# Tuning a minibinder against an MmcQ/YjbR family protein

The target was an MmcQ/YjbR family DNA-binding protein from Actinomycetota.

Target sequence: MTGDEVFDTIAHEMTALDGVSRNHRGSLIVSGSSSGAVRAMTSGGQVVVKLDPMRTAALVDAGVGTHYKGQKNAWLQLPADLDFDHVRGLILEALTA

Starting minibinder: SALEEVKKFIERIESGEIKEVKELSEEDKELILRLAKEFLHKARYNIVKYILETVGDDKKLAILAAAKRIERNIKRRLAREAGLGEEEEDD

Computed backbone of the complex, before any changes:
């Protein structure tokens, strides 16, 4: 499965939850008081998740993923071959972070 | 207090005392659900409920992330009540 297909499968599951939706670009959004609540998306066929910045840095150091666009912030880019259940766990973490 | 409760919960996860979500006692589940209902936006509360109801690896870190957001929201409420400046909650 491609990263887009993995993401779409997981996003379908997550949008069954009240308050979780996809925007017009297909990114996962959690509703709340703040606008622009994108928590996960795809870019270049890879899943990208928004975590706590220290958590993202730790995962990059462990070799799980890379900094999205090379920027040291909350966004973690996942490799295309990351196990499905691992990607799903990271998306769940992003939805609660 | 709620702050002390969530801090202890976070410590138990980070120390490795709680290794998997399925190891949460009913008391722990009731605690985190009560705190999530009071201190998280409804959408995140629903996600916490979903995590606690499903089976799977790698969900402990989602619960930890939720607990840390609860802790931040409690601290912001306390600062607001004390007349300190505040930042808008991010859900």
């Amino acid at each position: 499965m491609t990263g887009d297909e993995v993401f779409d499968t997981i996003a379908h599951e997550m949008t069954a939850l009240d308050g979780v939706s996809r925007n017009h670009r297909g990114s996962l959004i959690v509703s709340g008081s703040s606008s622009g609540a994108v928590r996960a998306m795809t870019s270049g066929g890879q899943v990208v998740v928004k975590l706590d910045p220290m958590r993202t840095a730790a995962l990059v150091d462990a070799g799980v993923g890379t900094h999205y666009k090379g920027q040291k912030n909350a966004w973690l880019q996942l490799p295309a071959d990351l196990d499905f259940d691992h990607v799903r766990g990271l998306i769940l973490e992003a939805l609660t972070a | 207090s709620a702050l002390e409760e969530v801090k202890k919960f976070i410590e138990r996860i980070e120390s490795g005392e709680i290794k998997e979500v399925k190891e949460l006692s009913e008391e722990d589940k009731e605690l985190i659900l009560r705190l999530a209902k009071e201190f998280l936006h409804k959408a995140r509360y629903n996600i916490v409920k979903y995590i606690l109801e499903t089976v799977g690896d790698d969900k402990k870190l989602a619960i930890l992330a939720a607990a840390k957001r609860i802790e931040r929201n409690i601290k912001r409420r306390l600062a607001r009540e004390a007349g300190l400046g505040e930042e808008e909650e991010d859900d």

Every structure and change in binding described here was predicted by computation, and none was confirmed by measurement.

## 1. Y50N

Tyr50, on the binder's third helix, hydrogen-bonded to the target's Glu13 and Arg88 and lay against its Met14, Leu17 and Leu92. Predicted binding after Y50N was about the same, and the starting design was kept. Asparagine reached only target Leu17, which binder Ile47 now touched too. The tyrosine's broad contacts apparently mattered less than their extent suggested.

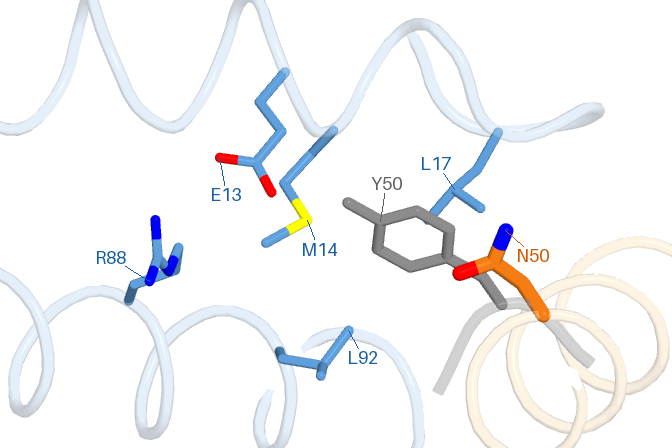
Y50N, with the old side chain in gray, the new one in orange, and target Glu13, Met14, Leu17, Arg88 and Leu92 in blue. Only one of the repeated predictions is pictured each time, with dashes for its possible hydrogen bonds; a bond that most other predictions lack is treated as absent in the text.

## 2. D58E+R69K

Binder loop residue Asp58 grazed target Asp85, His86 and Gly89, while Arg69, on the binder's fourth helix, hydrogen-bonded to the backbone of target Ala97. In the D58E+R69K variant, predicted recognition was far poorer than in the starting design. No reliable binding arrangement emerged, so contacts could not explain the loss. Preserving both charges was no guarantee of preserving the interface.

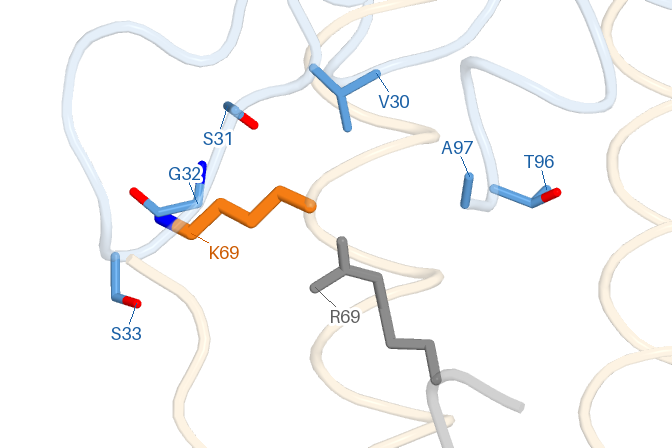
R69K, overlaid on the earlier pose, near target Val30 to Ser33, Thr96 and Ala97.

## 3. A43K+K59L

Binder Ala43, on the third helix, rested on target Gly19, and binder Lys59, on the fourth, leaned on target Leu92. The A43K+K59L variant was predicted to lose a great deal of affinity. It could not be placed on the target with confidence. A long lysine may fit badly where alanine sat so close to the target, but either substitution could have been responsible.

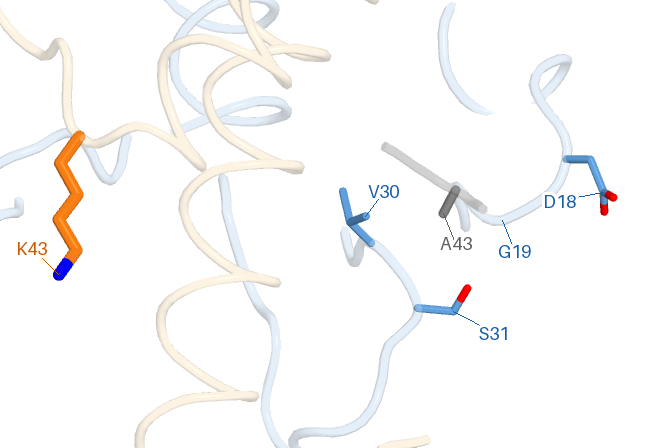
A43K, overlaid on the earlier pose, near target Asp18, Gly19, Val30 and Ser31.

## 4. A65H+D91Q

Ala65, on the binder's fourth helix, touched target Thr96 and Ala97, and the binder's last residue, Asp91, touched target Gly32. Computed binding after A65H+D91Q was far weaker. His65 additionally reached target Glu93, and Gln91 target Ser33, while binder Ala62 came away from Glu93 and binder Ala66 from Thr96. The helix may have seated less well, though the cause was unclear.

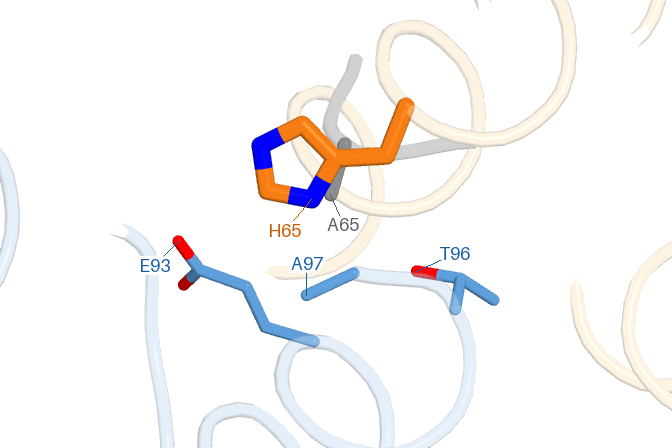
A65H beside target Glu93, Thr96 and Ala97.

## 5. A43Y+A66L

Binder Ala43 and Ala66 sat against target Gly19 and Thr96, respectively. With A43Y+A66L, modelled recognition was poorer than in the starting design, which remained the best so far. Tyr43 met target Val30 instead of Gly19, Leu66 stayed on Thr96, and the binder shifted, losing the hydrogen bond from its Asn46 to target Asp18. Added bulk at these close approaches probably displaced it.

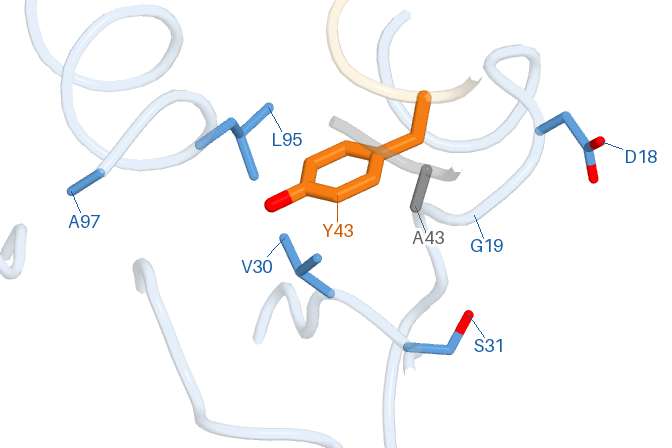
A43Y among target Asp18, Gly19, Val30, Ser31, Leu95 and Ala97.

## 6. V55G+D58H

In the loop between the binder's third and fourth helices, Val55 made no lasting target contact and Asp58 only brushed target Asp85, His86 and Gly89. The V55G+D58H variant gained predicted affinity, and both substitutions were carried forward.

His58 settled against target Asp85 and His86, and binder Arg44 gained a hydrogen bond to the backbone of target Thr96. Removing a negative charge beside Asp85 plausibly eased repulsion, although glycine may also have helped the loop bend.

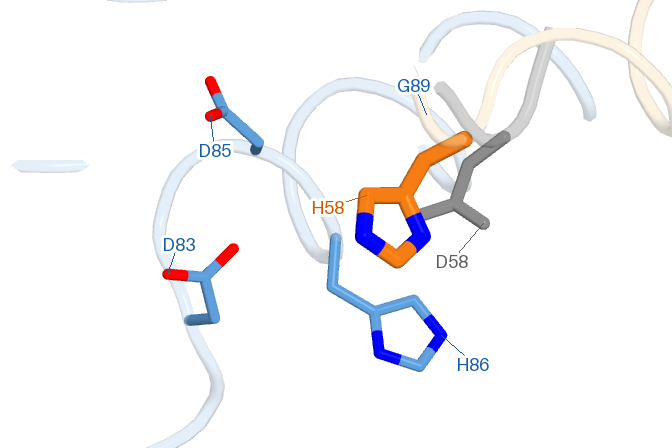
D58H beside target Asp83, Asp85, His86 and Gly89.

## 7. F39Y

Phe39, on the binder's second helix, had no stable contact with the target. In the F39Y variant, predicted recognition improved over the best design so far, and the substitution was kept. Tyr39 also stayed off the target. Binder Arg44 exchanged hydrogen bonds to the backbone of target Thr96 and Ala97 for contact with target Val30. The benefit was presumably indirect, since these contacts offered no clear explanation.

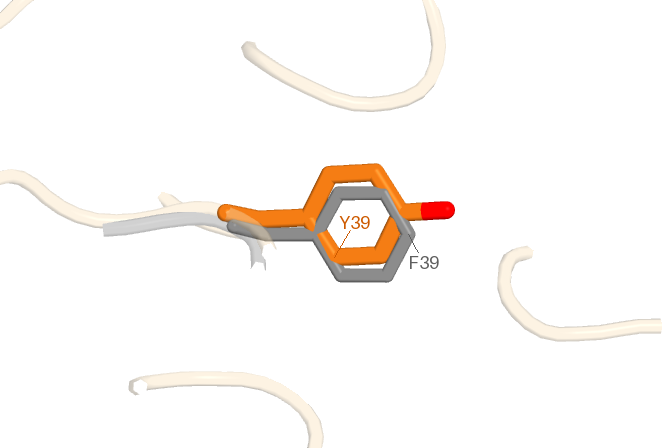
F39Y, with no target residue close enough to draw.

## 8. G56P

Binder loop residue Gly56 likewise made no steady contact. The G56P variant lost much of its computed affinity. Proline did not engage the target either, and binder Asp91 let go of target Gly32 and Ser33. Glycine can adopt backbone angles that proline cannot, so the loop may have needed that freedom here.

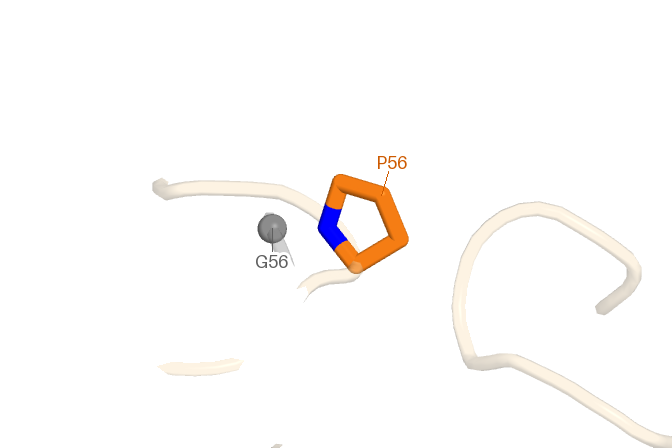
G56P, with no target residue near enough to show.

## 9. I51M+A62N

Binder Ile51 and Ala62 met target Leu92 from the third and fourth helices. Ala62 also touched target Glu93 and hydrogen-bonded through its backbone to target Thr96. Predicted binding after I51M+A62N was far weaker.

Met51 reached both Leu92 and Thr96, but Asn62 retained only the Glu93 contact, and binder His58 left target Asp85 and His86. A larger, polar residue at position 62 probably suited this snug site poorly, though methionine may have contributed.

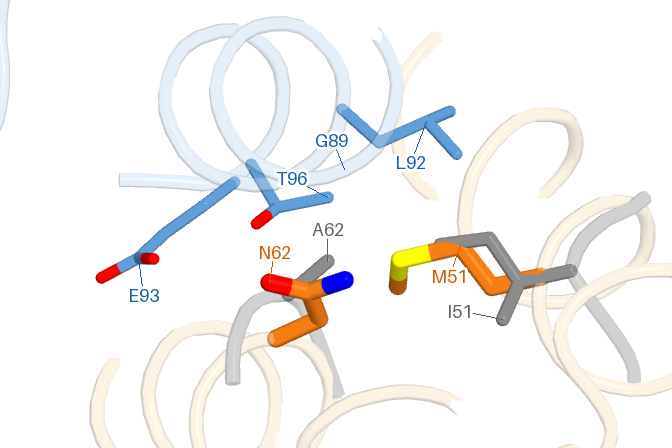
I51M+A62N around target Gly89, Leu92, Glu93 and Thr96.

## 10. A62T+D91S

Binder Ala62 nestled against target Leu92 and Glu93, while binder Asp91 touched target Gly32 and hydrogen-bonded to the backbone of target Ser33 and Ser34. After A62T+D91S, binding was expected to be far weaker. Thr62 kept alanine's contacts and pressed on target Thr96, but binder Lys59 lost target Leu92, and Ser91 disengaged. Either crowding by the branched threonine or release of the tail could have been the cause.

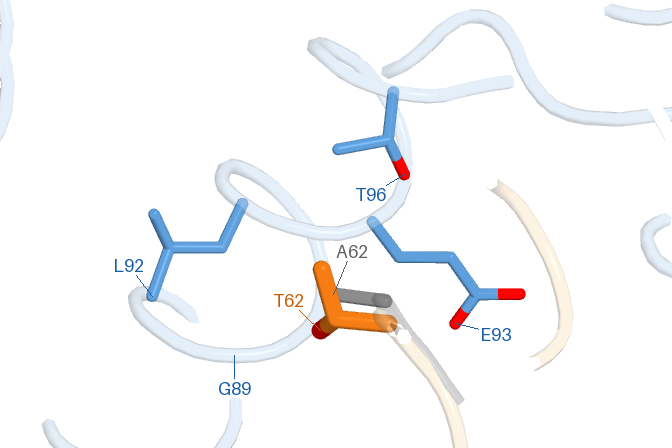
A62T beside target Gly89, Leu92, Glu93 and Thr96.

## 11. D91N

This candidate changed only binder Asp91, which lay along the target loop from Gly32 to Ser34. In the D91N variant, predicted recognition roughly equalled that of the best design so far, and aspartate stayed. Asn91 held no steady contact, suggesting that the tail's grip was dispensable. That made A62T the likelier cause of the previous loss.

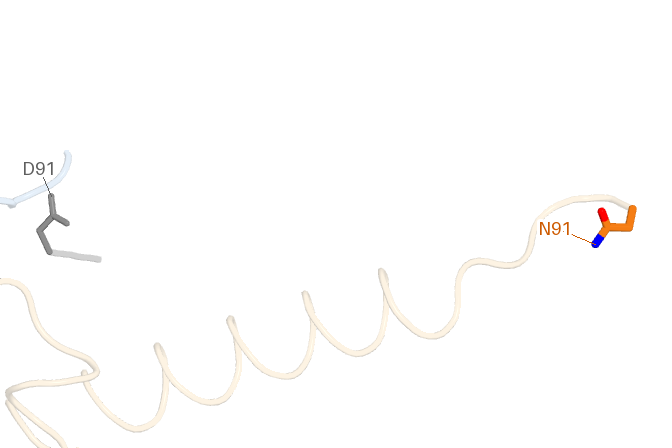
D91N, with the old binder overlaid on the new pose and no target residue close enough to draw.

## 12. N46S

Asn46, on the binder's third helix, hydrogen-bonded to the backbone of target Asp18. The N46S variant lost predicted affinity. Serine only skimmed Asp18, and binder Arg44 and Ile47 both lost contact with target Val30. The shorter side chain probably could not span the gap to this target loop.

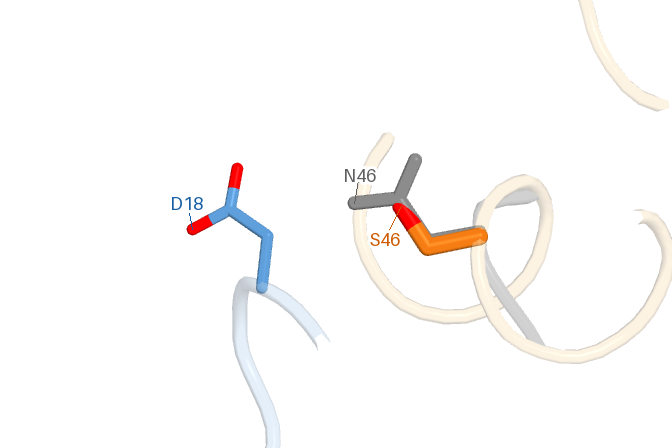
N46S beside target Asp18.

## 13. K42H+H58L

Binder Lys42, on the third helix, had no regular target partner, whereas binder His58 lay against target Asp85 and His86. Modelled binding after K42H+H58L was weaker. His42 just grazed target Asp18, Leu58 kept histidine's partners, and the binder's tail rearranged. A greasy leucine may suit that polar patch less well, but its effect was not separated from that of K42H.

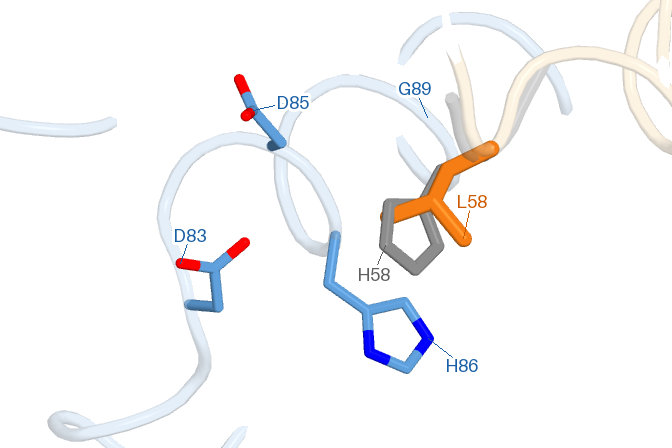
H58L beside target Asp83, Asp85, His86 and Gly89.

## 14. D57P+L61H

Binder loop residue Asp57 made no lasting contact, and Leu61, on the binder's fourth helix, touched target Arg55. In the D57P+L61H variant, predicted recognition improved over the best design so far, and both substitutions were adopted.

Pro57 rested on target Asp85, while His61 touched target Arg55 and Glu93. Proline removed another negative charge near Asp85 and may have steadied the loop, and a polar histidine plausibly suited its charged neighbours better than leucine had. Either or both could have supplied the gain.

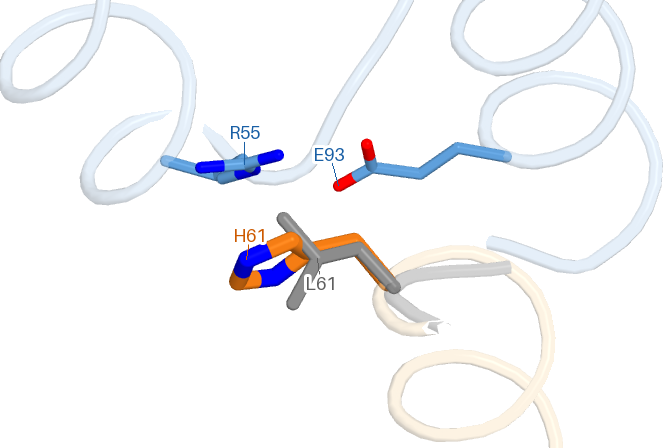
L61H beside target Arg55 and Glu93.

## 15. A66L+R69Q

Binder Ala66 touched target Thr96, and binder Arg69 hydrogen-bonded to the backbone of target Ala97. The A66L+R69Q variant lost computed affinity. Leu66 still met Thr96 and Gln69 bonded to that residue's backbone, but binder Ile47 lost target Val20, Val30 and Thr96. Both candidates containing A66L fared worse, hinting that leucine wedged the surfaces apart, although it was never tried alone.

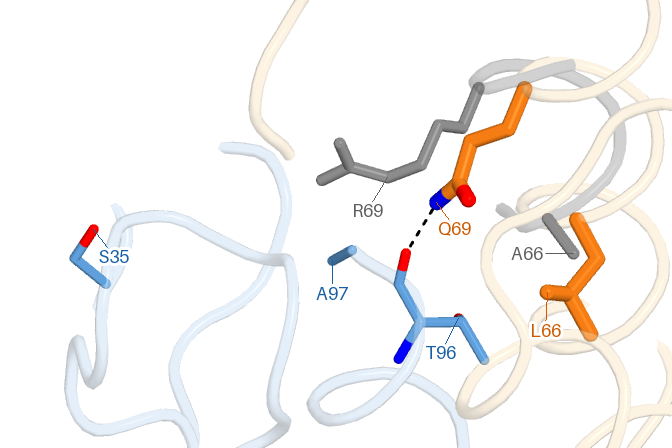
A66L+R69Q near target Ser35, Thr96 and Ala97.

## 16. N46H+E88D

Binder Asn46 bonded to the backbone of target Asp18, and Glu88, in the binder's tail, brushed target Ser34. Predicted binding after N46H+E88D was essentially unchanged, and neither was kept. His46 lay against Asp18 without the hydrogen bond, and Asp88 had no stable partner. Set beside N46S, this suggested that reaching Asp18 mattered more than that particular bond.

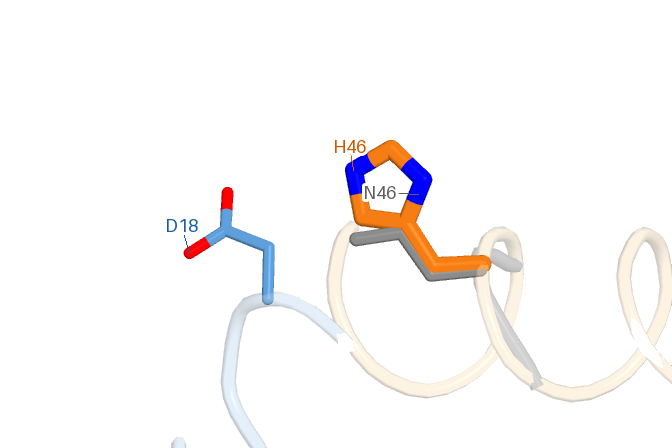
N46H beside target Asp18.

## 17. A65N+R69D

Binder Ala65 touched target Thr96 and Ala97, and binder Arg69 bonded to the latter's backbone. With A65N+R69D, modelled recognition about matched that of the best design so far, which was retained. Asp69 disengaged, while Asn65 hydrogen-bonded to target Thr96 and the backbone of target Glu93. The new bonds may have offset the loss, or arginine may have contributed little.

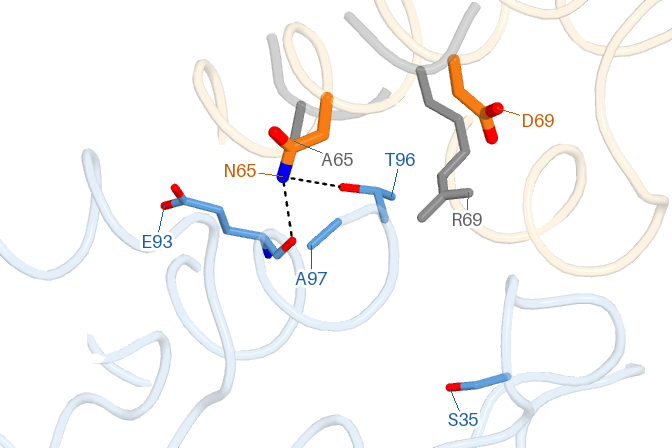
A65N+R69D near target Ser35, Glu93, Thr96 and Ala97.

## 18. H61N

Binder His61 lay against target Arg55 and Glu93. The H61N variant roughly kept its predicted affinity, and histidine stayed. Asparagine touched the same partners, suggesting that a smaller polar side chain could serve here without a ring.

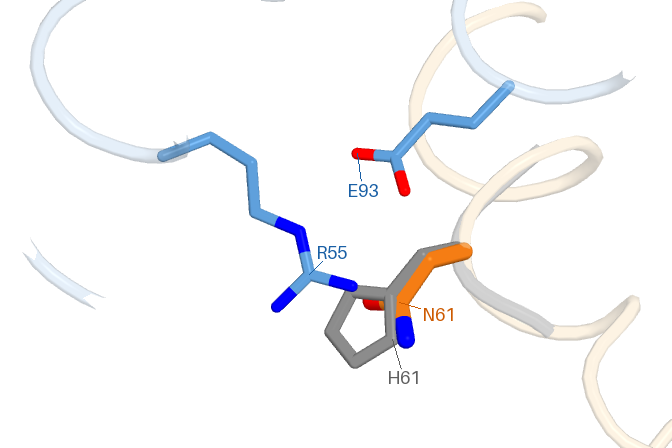
H61N beside target Arg55 and Glu93.

## 19. H61Y+A65Y

Binder His61 contacted target Arg55 and Glu93, and binder Ala65, a helical turn along, contacted target Thr96 and Ala97. Computed binding after H61Y+A65Y was about the same, so neither was adopted. Tyr61 kept both partners, while Tyr65 turned toward target Asp52, Arg55 and Glu93. These positions apparently had room for large rings, so size alone was unlikely to explain the loss with A65H+D91Q.

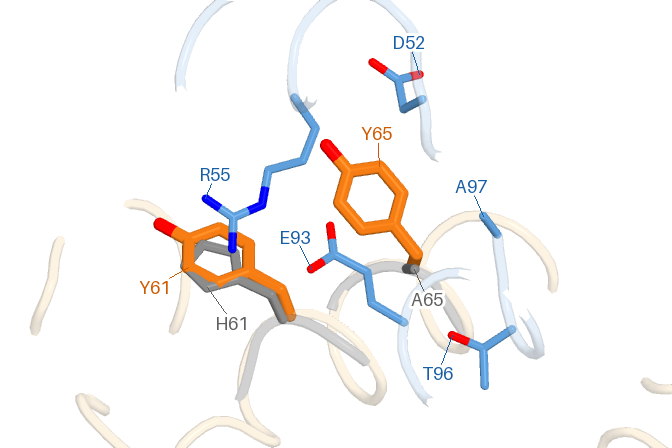
H61Y+A65Y among target Asp52, Arg55, Glu93, Thr96 and Ala97.

## What this target wants from a binder

The best design overall carried V55G+D58H, F39Y and D57P+L61H. Its interface was modelled with confidence, and its predicted binding was far better than the starting design's.

Final sequence: SALEEVKKFIERIESGEIKEVKELSEEDKELILRLAKEYLHKARYNIVKYILETGGPHKKHAILAAAKRIERNIKRRLAREAGLGEEEEDD

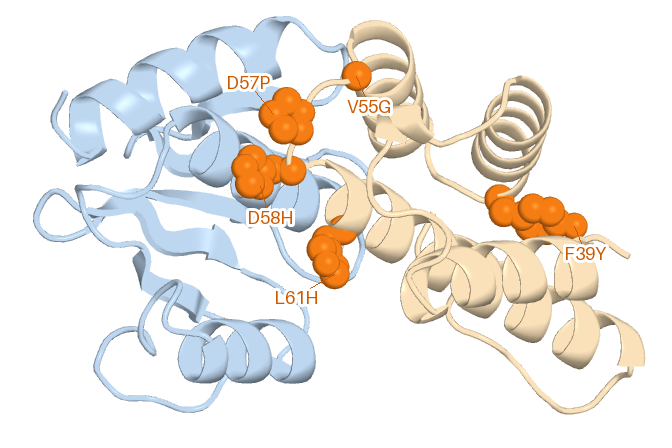
The final complex, with the target in pale blue, the binder in pale orange and the changed side chains as orange spheres.

The predictions favored a hydrophobic centre, with binder Ile47 against target Val20, Val30, Leu95 and Thr96, and binder Ile51 and the long side chain of Lys59 against target Leu92. Around it, they favored alanine at binder positions 43, 62 and 66. Every candidate that enlarged one of these fared worse, though each contained a second substitution. Binder position 46 did best with a side chain long enough to reach target Asp18, such as asparagine or histidine.

Near target Asp85 and His86, predicted gains came in candidates that replaced the binder's aspartates with Pro57 and His58. Facing target Arg55 and Glu93, binder position 61 accepted histidine, asparagine or tyrosine, all of which carry polar groups. Binder Tyr39 helped without steady target contact, whereas Tyr50 and Asp91 could each give up contacts at little predicted cost.

The predictions argued against bulk at the closest approaches, acidic residues facing target Asp85, a short serine at binder position 46, and proline in place of binder Gly56.